Biochemist: The target is a bacterial BolA family transcriptional regulator: MTQAPSAQQLQTRLQEKLHPQALEVLDESHQHHGHAGANGTGFGSHFRVRITAQVFAGKSAVARHRLVYDALQDFMEQGLHALAIEAKTPQA

The starting antibody Fv, numbered sequentially along each chain, is: VH: QVQLVQSGAEVKKPGASVKVSCKAFGYTFTKYIIHWVRQAPGQGLEWVGWIDAYDGETKYAQKFQGRVTMTRDTSISTAYMELSRLRSDDTAVYYCARADPGSPFPAMDVWGQGTMVTVSS VL: DIQMTQSPSSVSASVGDRVTIACRASQDNDLLVNWYQQRPGKAPQLLIYADELLQSGVPSRFSGSGSGTDFTLTINSLQPEDFATYYCQQYQMSPITFGGGTKLEIK

Structure prediction before any mutation:
């Protein structure tokens, strides 16, 4: 059984890479048994990232989502799939 | 050549079940999620659910919960959707479609040809 | 659930016209939208993904954009093969939902 990345691991990585002003990582997992992807106390590999960071300023939604995805790429290679992203620029 | 090939049309009576197959060709079946989408005659597209071909994990739309079962057989690269307790408003074309969950921008990029399921007395 | 409201439900147009199809999400969850083309009697085909990225093999006369809850598909210089039904789709919130479709008919 492959150990799923935790919300805390994702949160730590996003803090390090993107320096967000606000960050919430939600575990929206399906139940997951004995495979690549998340496993645990009944949660799976599906996460929602809500992130506000200055690095998103002036970027399209595609570019903002790419920045988040790239920061987590090694987790994706480890079986994290179905990542939902809400990436916003800080309000003035 | 990447493609999804579905089983043939079915005619069923109310209360019966139907099982539709979707066989994958030309790609690594276990790397993709298989979605099922239906379309009643003259109507739009309605998502039924998905199955992760790697591990068999499923997610179903609430309206089908309890009536739909999705499975797969990785040895023959085939996904299945079974819908039970059929009623006339289940008459539709049922499509399978793949999506790469590891893509930064996932989409249903390859669709099967569709399977017409007709439910009539 | 996120509802995708698509307008117009149908449009008549001529070859060479510019056509714009709209799709509006019921919530602003920083969505990305996919667009599918379905020709009569055929399965849907992916046209545009992530609001604006063209699928391989799709002609450059197709374009997409999105901001907030509003998403558009534009066809410049309509061709005979473009007469089809078009669906928008969101996938970031379960359940996956499609717009109701826009049928594009020859005038």

Structural biologist: Every structure and every effect on binding here is a computational judgment, drawn from how a prediction model rates the interface rather than from measurement.

Biochemist: With H: and L: marking the antibody's heavy and light chains, and target residues left unprefixed, what does L:L32→H do?

Structural biologist: It is predicted to bind worse. The leucine, in CDR-L1, rests against A61 and H65 on a target helix, while the histidine variant cannot be placed reliably. A polar ring probably suits that patch less than an aliphatic side chain does, and the leucine stays.

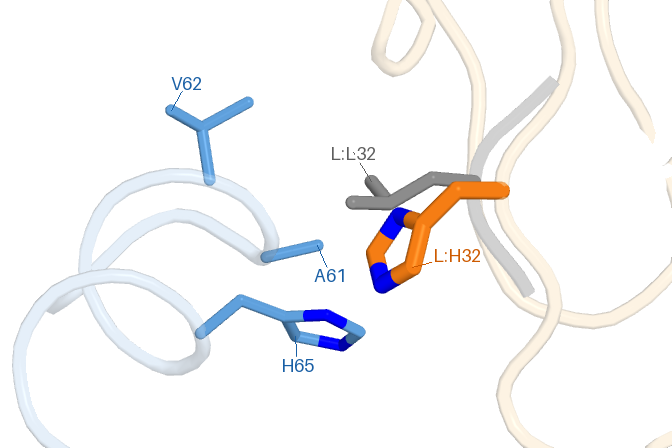
L:L32→H is overlaid on the earlier pose near A61, V62 and H65, with the old side chain gray, the new one orange and target residues blue. Each close-up shows one of several predicted models, with close polar atoms joined by dashes; the discussion ignores those that don't recur across predictions.

Biochemist: What about L:D30→R, in the same loop?

Structural biologist: That ranks lower. The aspartate forms a salt bridge with R64, hydrogen-bonds to H65 and the backbone of A87, and lies against E86 and A87. Arginine gives no dependable pose, but reversing the charge plausibly turns attraction to R64 into repulsion.

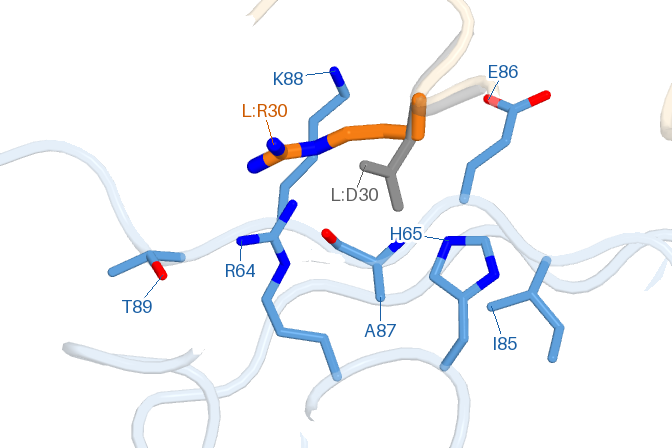
L:D30→R is superimposed on the earlier pose beside R64, H65, E86 and A87.

Biochemist: How does H:F105→D fare?

Structural biologist: The modelled interaction gets weaker. This CDR-H3 phenylalanine lies across V62, H65 and R66. Where the variant sits is uncertain, though a short, charged side chain seems unlikely to cover the helix as a broad ring does.

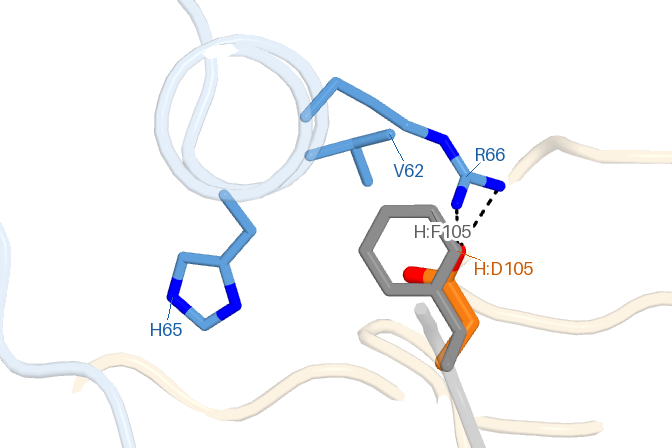
H:F105→D is shown with V62, H65 and R66.

Biochemist: And H:F105→L?

Structural biologist: Leucine also ranks lower than the parent sequence, with no trustworthy placement to inspect. Since it preserves hydrophobic character, I infer that the surface around V62 and R66 favors the size or flat shape of phenylalanine as well.

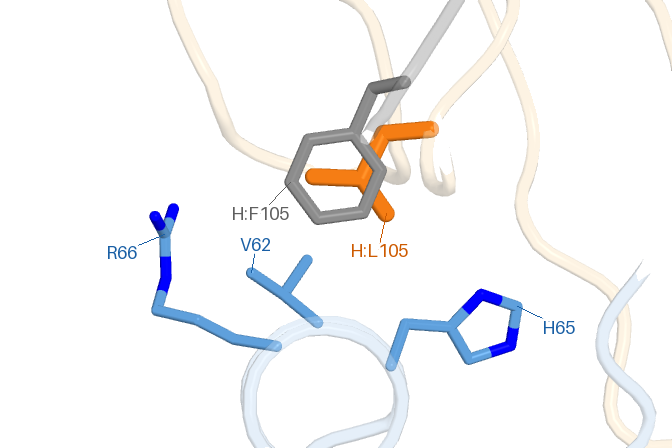
H:F105→L appears beside V62, H65 and R66.

Biochemist: In CDR-L2, what happens with L:E52→V?

Structural biologist: It is predicted to bind worse. The glutamate leans on V62, which might seem a natural partner for another valine. The variant's pose is unresolved, however, and the old contact alone doesn't explain the result.

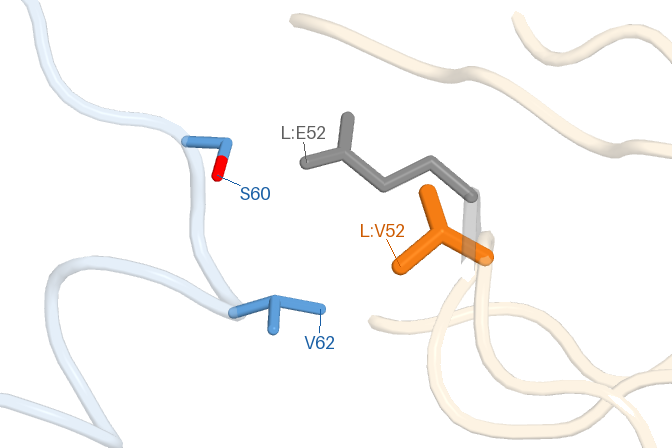
L:E52→V is drawn with S60 and V62.

Biochemist: And next door, L:L53→F?

Structural biologist: That ranks higher and becomes the parent sequence. Leucine only grazes V62, whereas phenylalanine packs against it, probably because the larger ring reaches farther. The pose also shifts: H:D52 now touches and hydrogen-bonds to H46, and H:Y54 meets H81, while L:D30 leaves E86 and L:E52 leaves V62. The benefit may therefore come partly from that rearrangement.

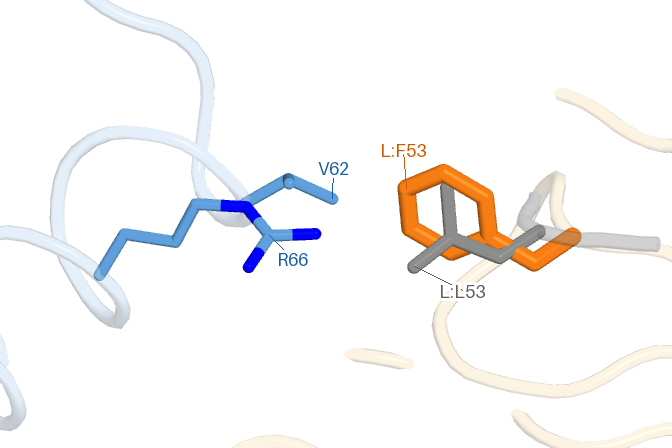
L:L53→F is shown near V62 and R66.

Biochemist: The next step is H:E57→I + H:T58→D. What comes of the pair?

Structural biologist: The modelled interaction gets stronger, and both CDR-H2 substitutions carry forward. H:E57 lies against S29 and H30 and hydrogen-bonds to the H30 backbone; isoleucine instead puts a nonpolar surface against S29 and H46. H:T58 has no consistent partner, but the aspartate rests on H32 and makes a hydrogen bond to it through its own backbone. Either change could be responsible, since neither appears alone.

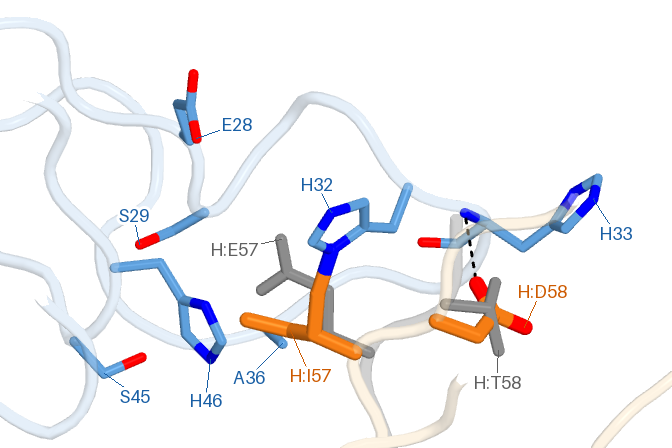
H:E57→I + H:T58→D is shown with S29, H32 and H46 among the surrounding target residues.

Biochemist: What does H:T30→Q do in CDR-H1?

Structural biologist: The ranking is about the same, so the parent sequence keeps threonine. Both side chains merely brush H81, and exchanging one neutral polar residue for another at the rim apparently matters little.

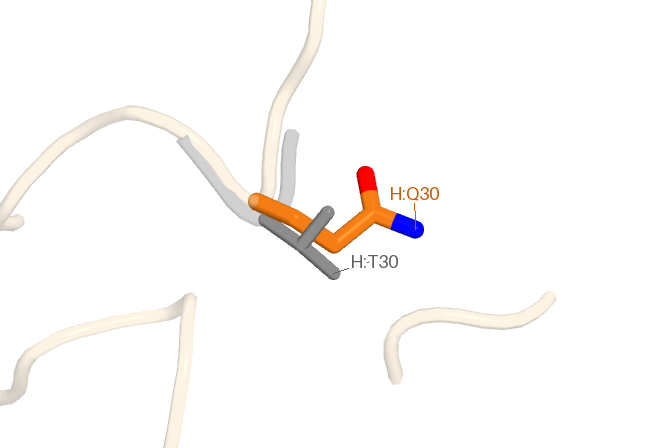
H:T30→Q is shown with no target residue close enough to draw.

Biochemist: Back in CDR-L2, how about L:A50→F?

Structural biologist: It is predicted to bind far worse. Alanine scarcely reaches V62. Phenylalanine does reach H65, but L:D30 loses its hydrogen bonds to H65 and the A87 backbone, along with its packing against A87. The added bulk may disturb how the light chain settles on the helix, so a new contact need not be a net gain.

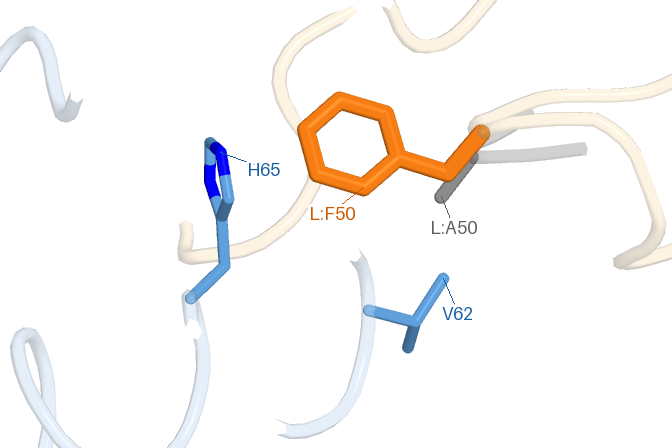
L:A50→F appears with V62 and H65.

Biochemist: What is the outcome for H:D52→K + L:A50→W?

Structural biologist: It ranks far lower, and no reliable pose emerges. In the parent sequence, H:D52 in CDR-H2 sits against H46 and H81 and hydrogen-bonds to both. A long, positive lysine is unlikely to reproduce that arrangement, while tryptophan may crowd the alanine's place near V62. Both are plausible causes, and this step cannot separate them.

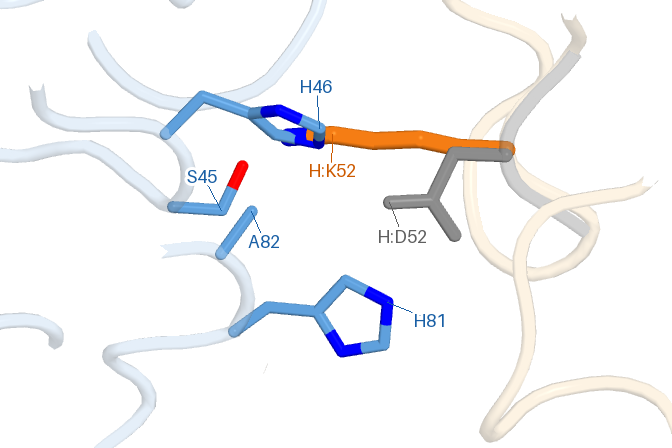
H:D52→K is laid onto the earlier pose near S45, H46, H81 and A82.

Biochemist: And H:K31→W + H:P104→F?

Structural biologist: The modelled interaction gets much weaker. The CDR-H1 lysine only skims H81, and the CDR-H3 proline rests on Y69. The variant cannot be positioned with confidence. Large aromatics might fit poorly here, but I can't assign the loss to either one.

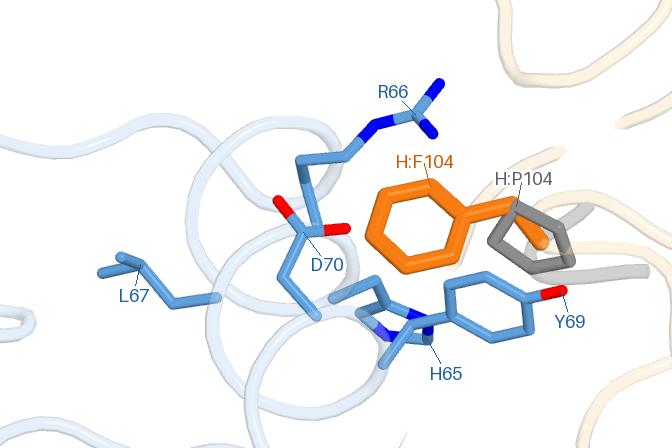
H:P104→F is overlaid on the earlier pose beside R66, Y69 and D70.

Biochemist: How does H:I33→V + H:G102→E compare?

Structural biologist: It is predicted to bind far worse, and its placement is uncertain. H:I33, in CDR-H1, hardly touches H46, whereas the backbone of H:G102 in CDR-H3 hydrogen-bonds to Y69 and to the backbone of H81. Such a close approach may depend on glycine's small size and flexibility, though the valine could contribute to the loss too.

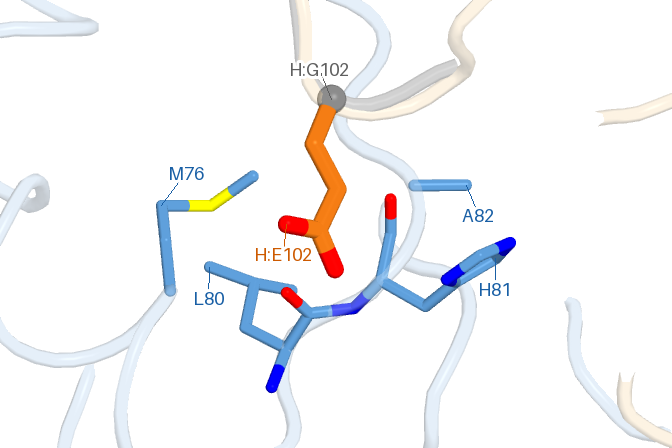
H:G102→E is superimposed on the earlier pose with M76, L80, H81 and A82.

Biochemist: What about H:K31→P by itself?

Structural biologist: That ranks far lower. Proline, like lysine, makes only glancing contact with H81, so the contacts offer no explanation. It might restrict the CDR-H1 backbone unfavorably, but that is conjecture.

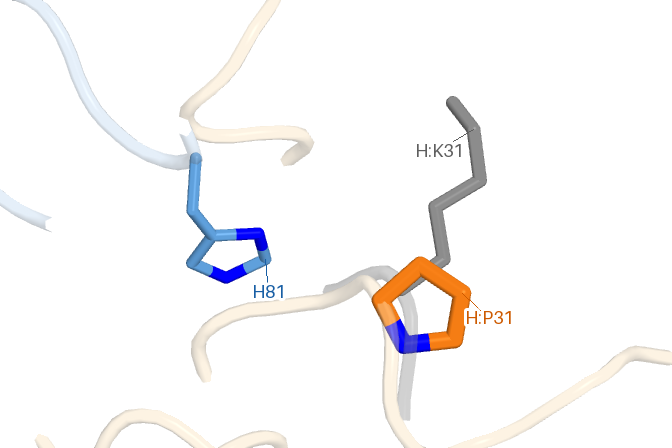
H:K31→P is drawn beside H81.

Biochemist: Returning to CDR-H3, what does H:P104→E do?

Structural biologist: It is predicted to bind better and joins the parent sequence. Glutamate keeps proline's contact with Y69 and also lies along R66, forming a salt bridge. That pairing, unavailable to proline or phenylalanine, seems to outweigh the nearby negative charge of D70. Meanwhile L:D30 gains packing against R64 but loses its hold on A87 and its hydrogen bond to H65. Those same losses accompany L:A50→F, so they probably don't explain that result by themselves.

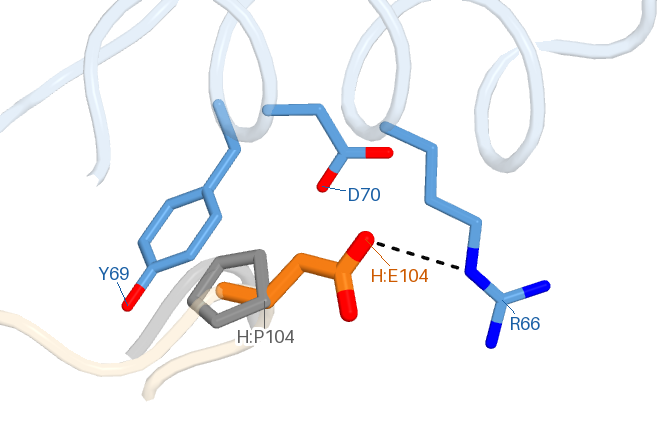
H:P104→E is shown with R66, Y69 and D70.

Biochemist: And H:D100→N, in the same loop?

Structural biologist: Predicted binding is essentially unchanged, and the aspartate stays. Neither residue keeps steady contact with the target, which may be why removing the charge makes so little difference.

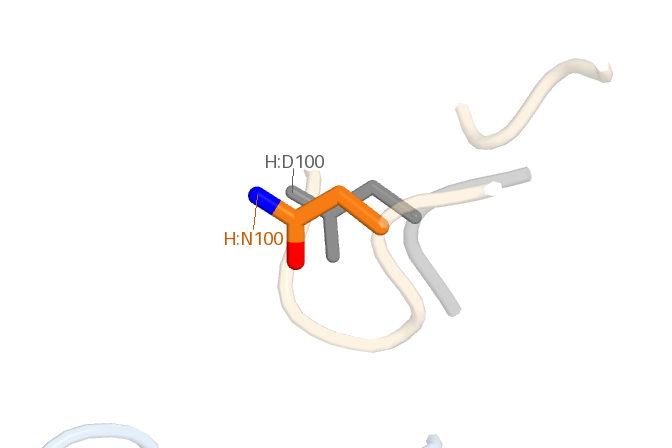
H:D100→N appears with no target residue within drawing distance.

Biochemist: What happens with H:D55→S in CDR-H2?

Structural biologist: The modelled interaction becomes far weaker. The aspartate hydrogen-bonds to S45 and, through its backbone, to Q31; serine holds no lasting contact. The pose shifts, and H:D52 loses its packing against H46 and its hydrogen bonds to H46 and H81. New hydrogen bonds from H:P101 to A82 and from L:D30 to H65 evidently don't compensate. I infer that H:D55 helps hold this loop against the target.

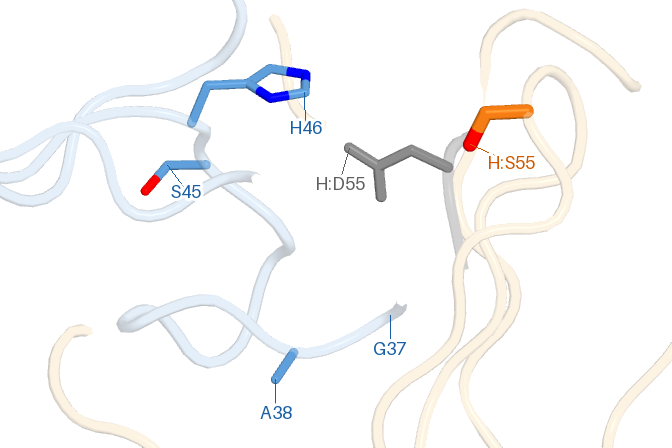
H:D55→S is shown near G37, A38, S45 and H46.

Biochemist: Which design ranks highest overall?

Structural biologist: The one carrying L:L53→F + H:E57→I + H:T58→D + H:P104→E. It ranks far higher than the start, although its predicted interface is only moderately confident. Its sequence is: VH: QVQLVQSGAEVKKPGASVKVSCKAFGYTFTKYIIHWVRQAPGQGLEWVGWIDAYDGIDKYAQKFQGRVTMTRDTSISTAYMELSRLRSDDTAVYYCARADPGSEFPAMDVWGQGTMVTVSS VL: DIQMTQSPSSVSASVGDRVTIACRASQDNDLLVNWYQQRPGKAPQLLIYADEFLQSGVPSRFSGSGSGTDFTLTINSLQPEDFATYYCQQYQMSPITFGGGTKLEIK

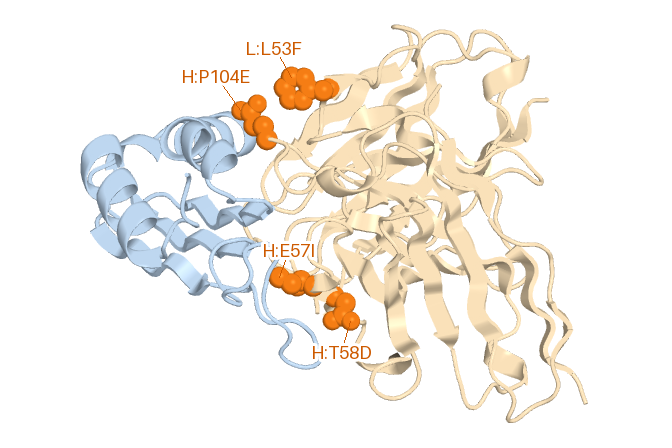
The whole final complex shows the target in pale blue and the binder in pale orange, with side chains that differ from the start as orange spheres.

Biochemist: So what does this target want from a binder?

Structural biologist: On the helix running from A61 to Y69, the predictions favor hydrophobic cover flanked by acids. L:L32, L:F53 and H:F105 gather around V62, with phenylalanine preferred over leucine at the latter two positions. L:D30 pairs with R64, and H:E104 pairs with R66 while resting on Y69.

Around the target's histidines, they favor aspartates for hydrogen bonding, with packing alongside. H:D52 engages H46 and H81, and H:D55 engages S45 and Q31. H:I57 and H:D58, supported only as a pair, follow the loop from S29 to H32. H:W50 and H:Y54 add aromatic contacts, while H:P101, H:G102 and L:Q92 hydrogen-bond to the target's backbone, though no step isolates their contributions.

The predictions argue against a positive charge facing R64, histidine at L:32, valine at L:52, bulk at L:50, proline at H:31 and serine at H:55. Paired substitutions also suggest caution in replacing H:D52 or H:G102. What they favor overall is aromatic packing at V62 and acidic partners for the helix's arginines, with the CDR-H2 hydrogen bonds left intact.